Design review of a minibinder against a Variovorax response regulator receiver domain-containing protein

Target sequence, which may be one domain of the protein: MSLVTILVEDNQAIRENLLAAMDELTDLDVVATAETAAQAACALDAYSQSWDLAVVDLFLKQGSGLTVLKACQERPPDRHVLVLTNYPTPDIRRRCMDLGADAVFDKSTELEAFFDRCNDYARETSRRRQTQPARAPVMTPRAF

Starting binder, 64 residues: PPRLEDLSPGGRRRYFREHAEIYASLSREDRKRVVREQLRLVLSGPPDRGFQFLEFMRRVARRQ

This is the structural model for those sequences.
Amino acid sequence: MSLVTILVEDNQAIRENLLAAMDELTDLDVVATAETAAQAACALDAYSQSWDLAVVDLFLKQGSGLTVLKACQERPPDRHVLVLTNYPTPDIRRRCMDLGADAVFDKSTELEAFFDRCNDYARETSRRRQTQPARAPVMTPRAF
Amino acid sequence: PPRLEDLSPGGRRRYFREHAEIYASLSREDRKRVVREQLRLVLSGPPDRGFQFLEFMRRVARRQ
Repeated sequence: MSLVTILVEDNQAIRENLLAAMDELTDLDVVATAETAAQAACALDAYSQSWDLAVVDLFLKQGSGLTVLKACQERPPDRHVLVLTNYPTPDIRRRCMDLGADAVFDKSTELEAFFDRCNDYARETSRRRQTQPARAPVMTPRAF
Repeated sequence: PPRLEDLSPGGRRRYFREHAEIYASLSREDRKRVVREQLRLVLSGPPDRGFQFLEFMRRVARRQ
């Protein structure tokens, strides 16, 4: 079972190569990409009943990935947010974790750890769905 | 070796054609090695990363 994934990355070469790597190396299903914080908000809303993982770069041409983290901060525990960004300092890592990121990875030195985490989530989700039904239909119960 | 952006249109077409042909010939495990190396080169940014990548792919294909 694939993880429904939203990728927030505004550099075209990096985005295209991340998508290719995710396709070959992980069980992620990247259903949307976003280049700005506003586009990320739209994608998260469009998939609000189905997304499992958001992969967020902090340094965007328009807006900040921190805004995206804030938007995802209150979420079910089976929805994950990973930061993948250039040269995160200890302070940046702490801020991301305080905003509810599950982990922060440095693009230059921690790519393998990032892919391993994605696959851990995919395995965790597969085990959970083998013992529980998929998320309930989004239809909100209403009094008549 | 030149950067991909410095190639003529014909040179770029030849580059991507060879890239596609080699990639299609690779096993799934070797495709994994190739996408890792391509991503590493994109992120590190050497001027000749296109040439380094194609040479890497050629070496992988020869081992098959």

The site was largely helical, formed by target residues from Ala13 to Leu25 together with Leu111, Glu112, Phe115 and the loop residue Lys107. The binder's second helix lay across it, presenting the nonpolar Val35, Leu39, Val42 and Leu43. On the same helix, Arg31 and Arg36 formed salt bridges with target Glu24 and Glu112 respectively, and Gln38 hydrogen-bonded to target Asn17. Tyr23, on the binder's first helix, hydrogen-bonded to target Glu24.

All structures and binding changes described here were computed, not measured. Each design was made from, and compared with, the baseline, meaning the best binder up to that point.

In silico, the first design, Lys32 to Met with Leu43 to Phe, was expected to lower affinity sharply. Lys32 had rested against target Leu25, and Leu43 against target Ile14, Lys107 and Leu111. The variant could not be placed reliably, so its contacts were unknown. A rigid ring may have fitted the leucine's space poorly, but the loss of the lysine's charge could also have mattered.

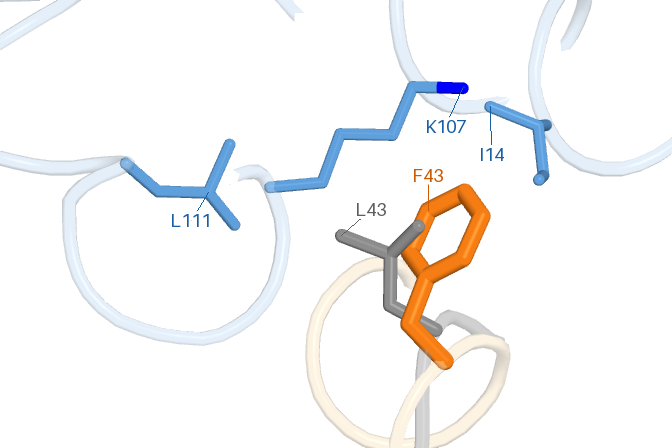
Leu43 to Phe overlaid on the baseline pose, with the old side chain in gray, the new one in orange, and target Ile14, Lys107 and Leu111 in blue. Dashes in these pictures mark polar contacts in a single prediction; the discussion ignores those that don't recur across predictions.

A design with Arg28 to Lys and Lys32 to Tyr was set against the baseline, and its predicted binding was far inferior. Arg28, on the second helix, had only grazed target Glu24, and lysine preserved its charge. That cast suspicion on the bulky tyrosine beside target Leu25, although the substitutions were not separated and no dependable complex emerged.

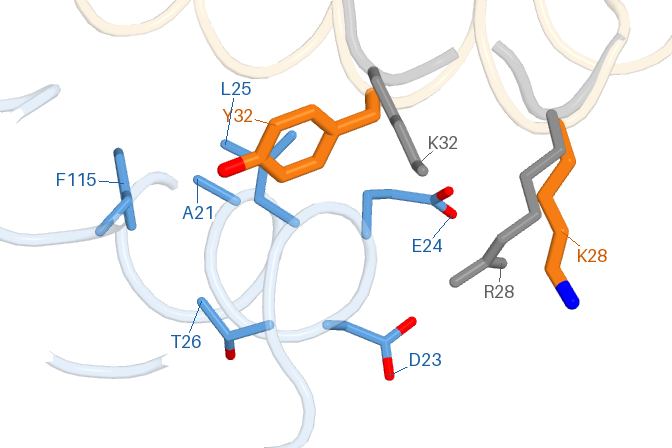
Lys32 to Tyr and Arg28 to Lys overlaid on the baseline pose, near target residues including Glu24 and Leu25.

For Gln38 to Ser, the prediction was a binder likely tighter than the baseline. Glutamine had both pressed against target Asn17 and hydrogen-bonded to it, whereas serine kept just the hydrogen bond. Binder Val35 also gained contact with target Ala20, suggesting that the shorter side chain let the helix settle closer. This design became the baseline.

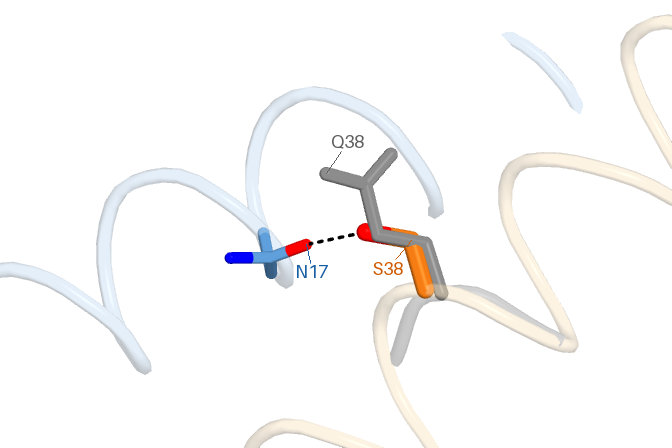
Gln38 to Ser beside target Asn17.

When Ser38 to Leu and Leu39 to His were introduced, predicted binding declined steeply, and the binder's position became uncertain. A leucine side chain could not reproduce the serine's hydrogen bond to target Asn17. Histidine put a polar ring where Leu39 had nestled among target Asn17, Leu18, Leu111 and Phe115, a mostly hydrophobic patch. Either could have been responsible.

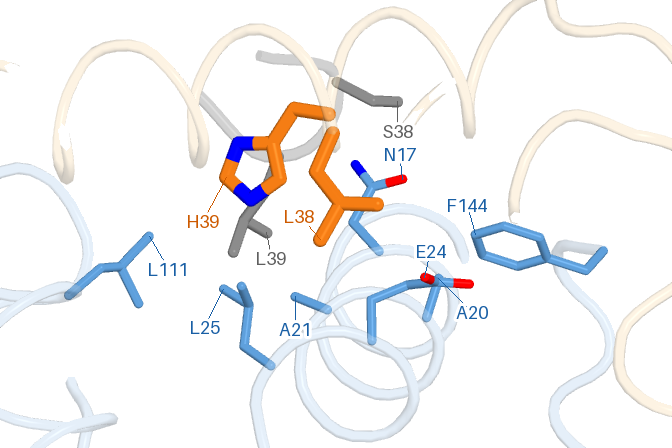
Leu39 to His and Ser38 to Leu, with target residues including Asn17, Ala21 and Leu111.

Within the binder's third helix, Arg49 to Tyr left predicted affinity about the same. Arginine had made no consistent contact, and tyrosine only brushed target Ala13, apparently too lightly to matter. The substitution was not kept.

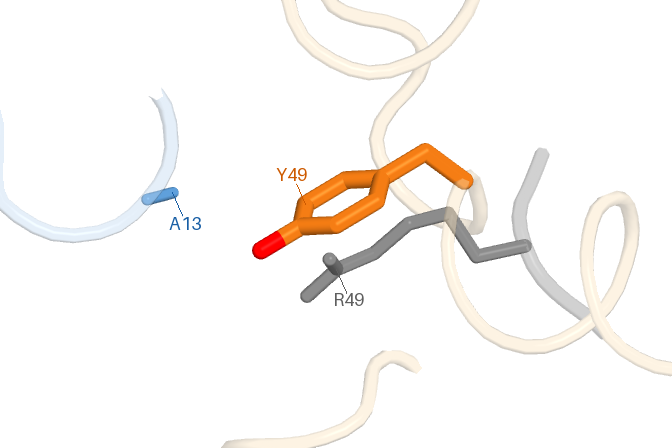
Arg49 to Tyr near target Ala13.

Arg28 to Asn with Leu43 to Gln was computed to lower affinity greatly, and gave no trustworthy pose. Arg28 had been marginal at target Glu24, while Leu43 had met target Ile14, Lys107 and Leu111. An amide is costly to bury against hydrocarbon, which made Gln43 the more plausible cause.

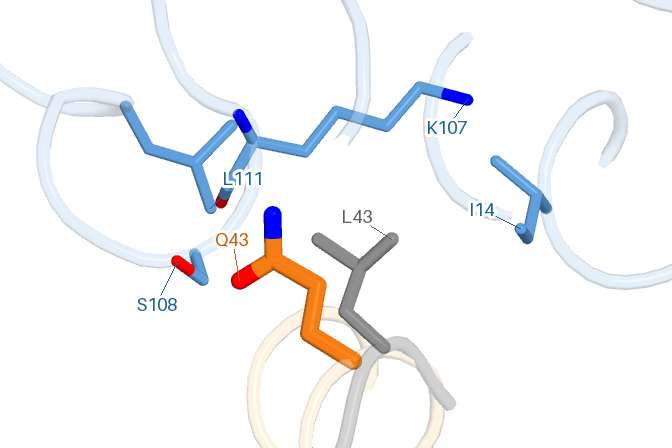
Leu43 to Gln overlaid on the baseline pose, with target Ile14, Lys107, Ser108 and Leu111.

Set against the baseline, Val35 to Gln with Arg36 to Asn was far inferior in modelled binding. Val35 had sat among target Ala20, Ala21, Glu24 and Leu25, a surface suited to a compact nonpolar group. Arg36 had leaned on target Leu25 while pairing with Glu112. The neutral amides probably sacrificed both the fit and the charge pairing, though no reliable structure showed this.

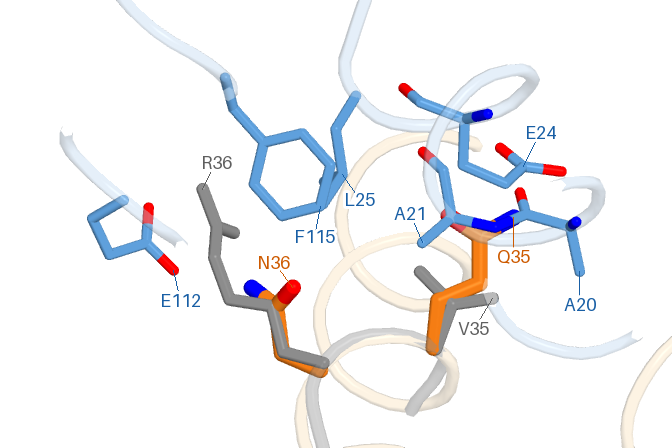
Val35 to Gln and Arg36 to Asn overlaid on the baseline pose, with target residues including Ala21, Leu25 and Glu112.

The computed outcome for Arg36 to Thr with Leu39 to Ser was a binder likely much looser than the baseline, with no well-defined placement. Threonine lacked the reach and charge that arginine had offered target Glu112. Serine was presumably too small and polar to cover target Leu18, Leu111 and Phe115 as leucine had.

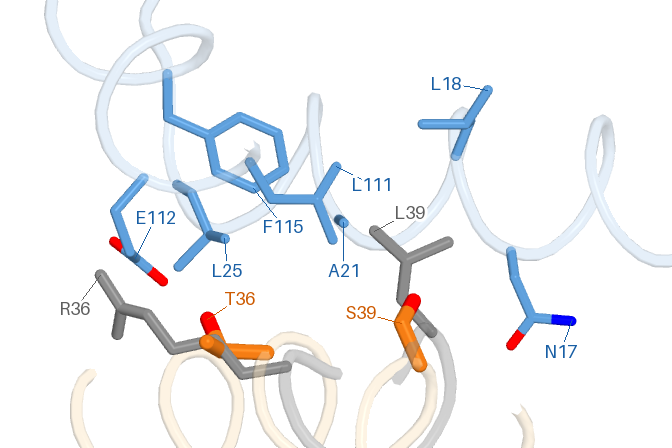
Leu39 to Ser and Arg36 to Thr overlaid on the baseline pose, with target residues including Leu18, Leu111 and Glu112.

When Arg28 to Ala and Val35 to Arg entered the baseline, predicted binding fell heavily, and the complex became uncertain. Alanine gave up only a glancing contact with target Glu24. Arg35 might in principle have paired with that glutamate, but the valine's seat against target Ala20 and Ala21 probably had little room for a long, charged side chain.

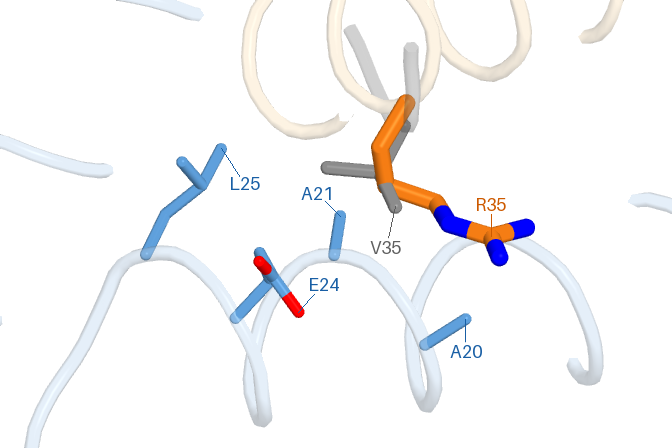
Val35 to Arg with target Ala20, Ala21, Glu24 and Leu25.

Within the binder, Arg36 to Asn with Val42 to Asn greatly decreased expected affinity. The first removed the salt-bridge partner of target Glu112. The second put a polar group where valine had lain against target Ala13, Ile14 and Asn17. No credible pose resulted, and either loss could have contributed.

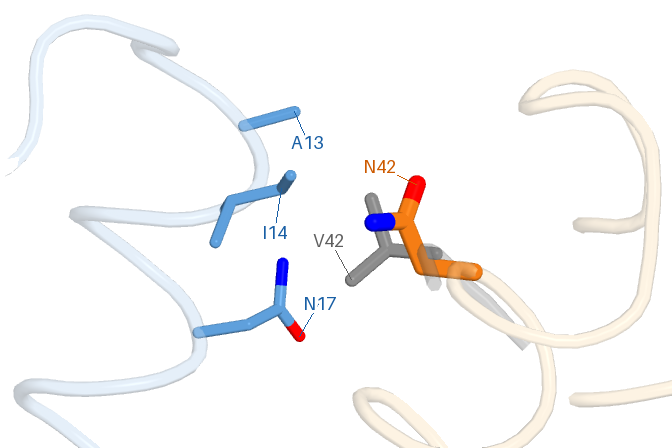
Val42 to Asn overlaid on the baseline pose, with target Ala13, Ile14 and Asn17.

In silico, Phe16 to Arg with Arg49 to Tyr was expected to raise affinity. Neither position 16, on the binder's first helix, nor position 49 held a consistent target contact before or after, so the contacts did not explain the gain. Since Tyr49 alone had been neutral on the same baseline, the benefit appeared to need Arg16, by itself or with the tyrosine. Both joined Ser38 in the baseline.

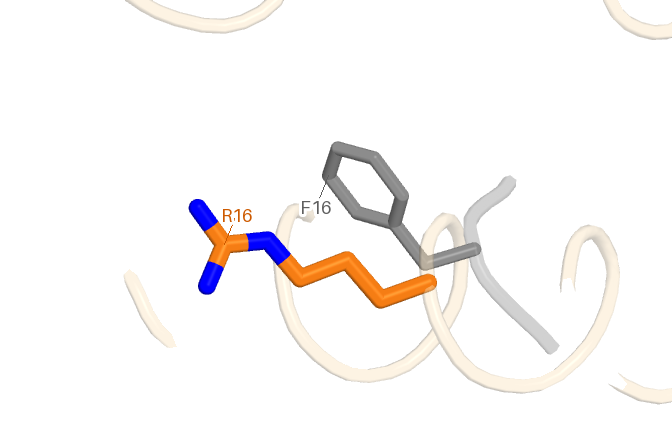
Phe16 to Arg, with no target residue near enough to be drawn.

Compared with this new baseline, Arg36 to Tyr with Ser38 to Thr was inferior in predicted binding. Tyrosine lay against target Leu25, Leu111 and Phe115 but forfeited the salt bridge to Glu112. Threonine, despite its hydroxyl, lost the hydrogen bond to target Asn17 and scarcely reached that residue. The added nonpolar contact apparently did not repay the polar losses.

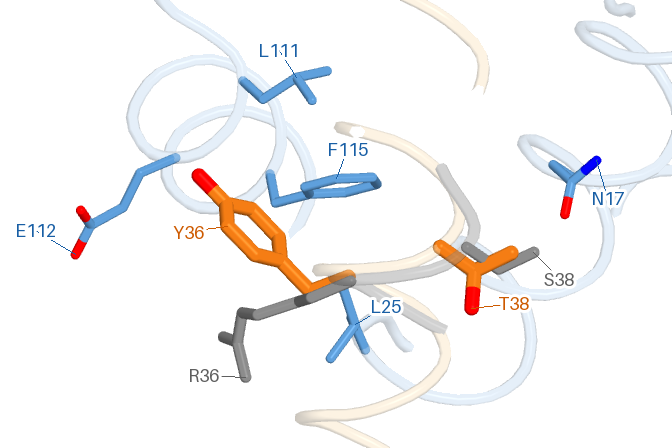
Arg36 to Tyr and Ser38 to Thr, with target Asn17, Leu25, Leu111, Glu112 and Phe115.

For Arg28 to Lys with Arg36 to Leu, the prediction was a binder likely looser than the baseline. Lys28 skimmed target Glu24 as arginine had, while Leu36 made only faint contact with target Leu25, Glu112 and Phe115. Binder Arg40 took over the salt bridge to target Glu112, and binder Arg31 lost its bridge to target Glu24. The substitute pairing was seemingly not enough, hinting that Arg36 contributed packing as well as charge.

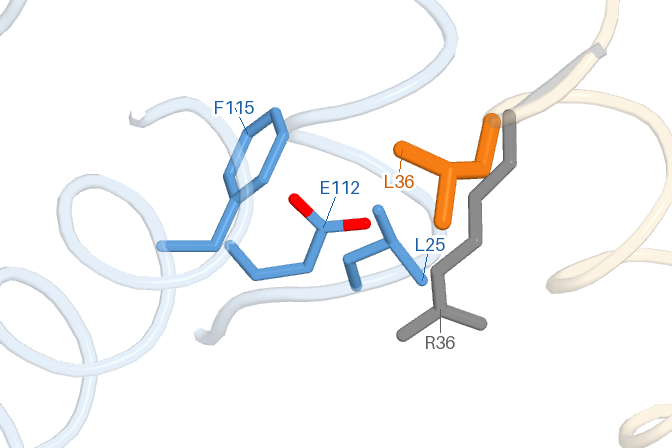
Arg36 to Leu with target Leu25, Glu112 and Phe115.

When Val34 to Ala and Leu39 to Met were introduced, predicted binding improved. Position 34, on the second helix, had no lasting target contact in either form. Methionine kept the leucine's contacts with target Asn17, Leu18 and Leu111, but not Phe115. Elsewhere, binder Tyr49 came to rest on target Ala13, and binder Leu43 lost contact with target Leu111. A flexible, still hydrophobic side chain may have let the binder reseat itself, although Ala34 could have shared the credit. Both substitutions were carried forward.

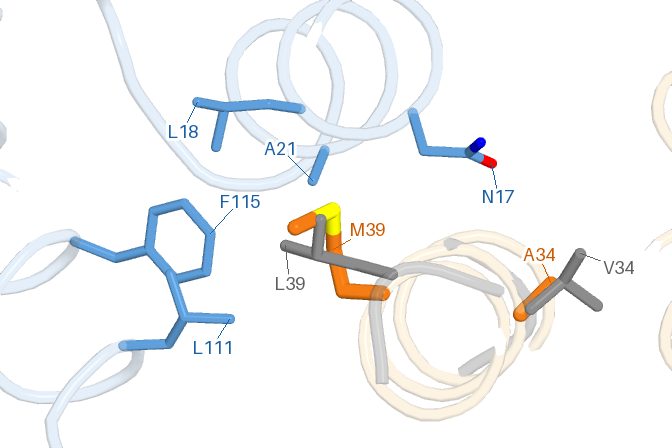
Leu39 to Met and Val34 to Ala, with target Asn17, Leu18, Ala21, Leu111 and Phe115.

Within the binder, Pro2 to Arg with Phe53 to Tyr increased computed affinity. Neither position 2, in a loop, nor position 53, on the third helix, engaged the target consistently before or after. Binder Met39 gained contact with target Ala21, while binder Arg31 lost its salt bridge to target Glu24. These indirect shifts did not clearly explain the result. The pair entered the baseline.

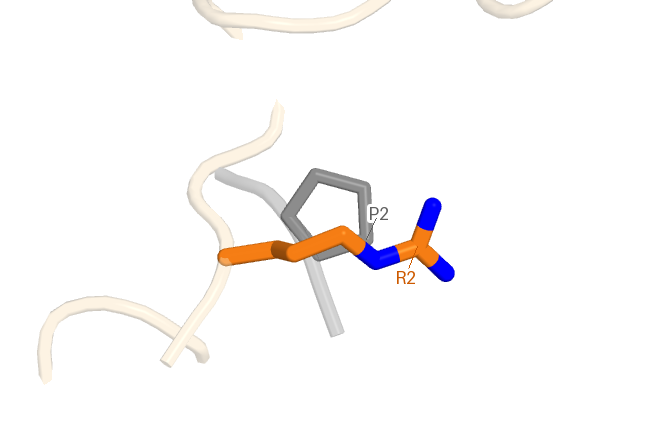
Pro2 to Arg, with no target residue close enough to appear.

Arg31 to Tyr with Val35 to His was predicted to lower affinity severely, and left the binding pose unresolved. Arg31 had still lain against target Glu24, and Val35 against target Ala20, Ala21, Glu24 and Leu25. Rings on successive turns of the binder helix may have crowded this stretch of the target.

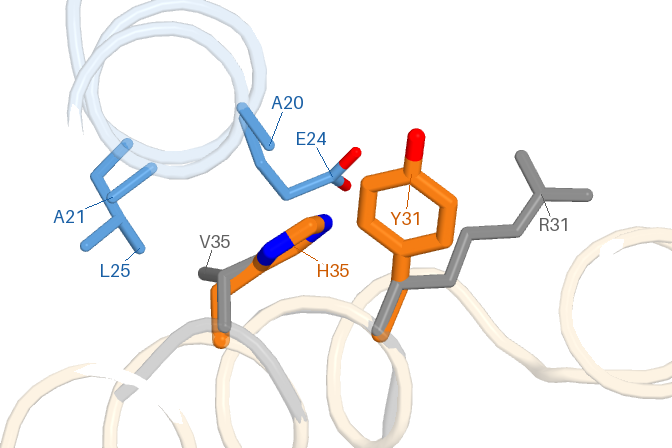
Val35 to His and Arg31 to Tyr overlaid on the baseline pose, with target Ala20, Ala21, Glu24 and Leu25.

Set against the baseline, Arg28 to Pro with Ser38 to Asp was far inferior in computed binding, and could not be positioned with confidence. Arg28 had hardly met target Glu24, but proline lacks a backbone amide hydrogen and could have disturbed the second helix. Aspartate placed a charge, possibly partly buried, where neutral serine had hydrogen-bonded to target Asn17.

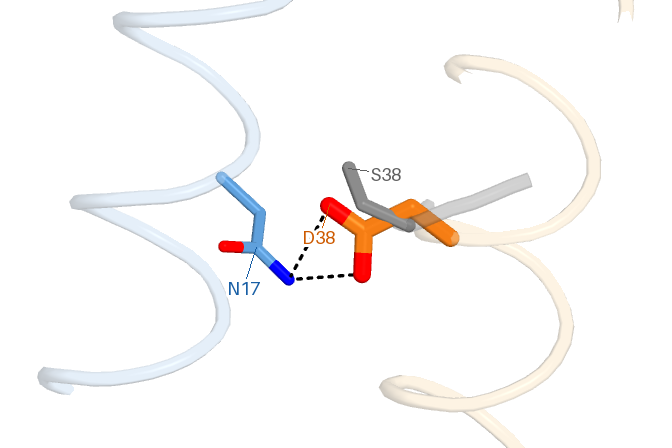
Ser38 to Asp beside target Asn17.

The modelled outcome for Arg28 to Leu with Met39 to Ala was a binder likely much looser than the baseline, with no dependable pose. Arg28 had been peripheral at target Glu24, whereas Met39 had spanned target Asn17, Leu18, Ala21 and Leu111. Cutting it back to a methyl group probably left a gap in the middle of the interface.

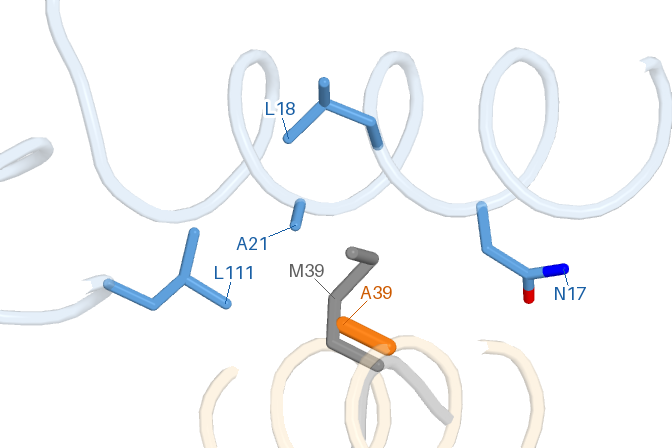
Met39 to Ala overlaid on the baseline pose, with target Asn17, Leu18, Ala21 and Leu111.

When Leu43 to Lys and Tyr49 to Phe were introduced, predicted binding declined sharply, and no reliable complex was obtained. Phenylalanine removed only the hydroxyl from a residue resting on target Ala13. Lysine seemed the greater disturbance, bringing a positive charge to where leucine had met the target's nonpolar Ile14 and positive Lys107.

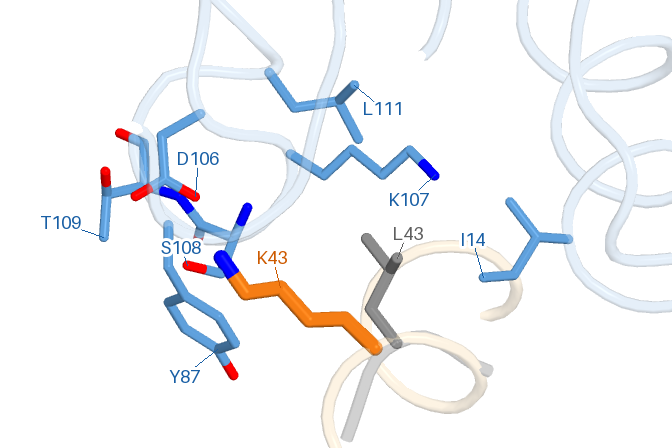
Leu43 to Lys overlaid on the baseline pose, with target residues including Ile14, Lys107 and Leu111.

The best design overall carried Pro2 to Arg, Phe16 to Arg, Val34 to Ala, Gln38 to Ser, Leu39 to Met, Arg49 to Tyr and Phe53 to Tyr. It was predicted to bind far better than the starting binder, and its interface was modelled with confidence.

Final sequence: PRRLEDLSPGGRRRYRREHAEIYASLSREDRKRAVRESMRLVLSGPPDYGFQYLEFMRRVARRQ

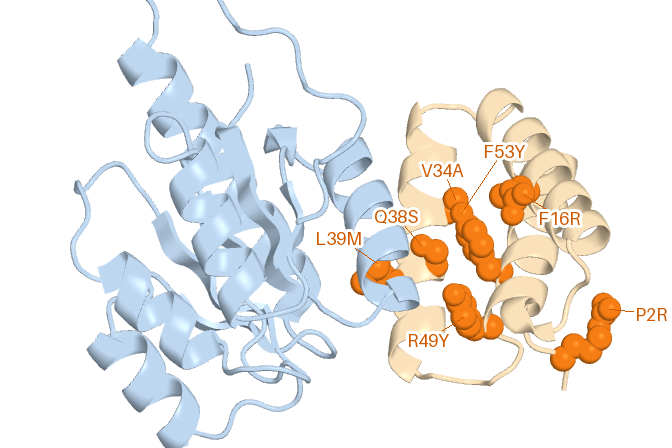
The whole final complex, with the target in pale blue, the binder in pale orange, and side chains that differ from the start as orange spheres.

The predictions favored a nonpolar stripe along the binder's second helix. It comprised compact Val35 against target Ala20, Ala21, Glu24 and Leu25, a larger methionine or leucine at 39 reaching target Leu18 and Leu111, and aliphatic Val42 and Leu43 around target Ile14. Every design that put a polar or charged residue in this stripe fared far worse, as did those with Ala39 or Phe43. Each carried a second substitution, so these preferences were inferred from the pattern.

Beside the stripe, the predictions favored Arg36, long enough to lie on target Leu25 and pair with Glu112, and a small, neutral hydrogen-bonding residue at 38 facing target Asn17. Serine there was the only substitution shown to help on its own. The best design also retained Tyr23 and Arg31 at target Glu24, although the salt bridge was dispensable, and Lys32 at target Leu25. Every design that altered binder Arg28 also altered a closer contact, so its importance remained unknown. Substitutions away from the interface sometimes helped for unclear reasons. Overall, the predictions favored keeping the stripe nonpolar with Arg36 and Ser38 beside it, and avoiding rings, charges or gaps within it.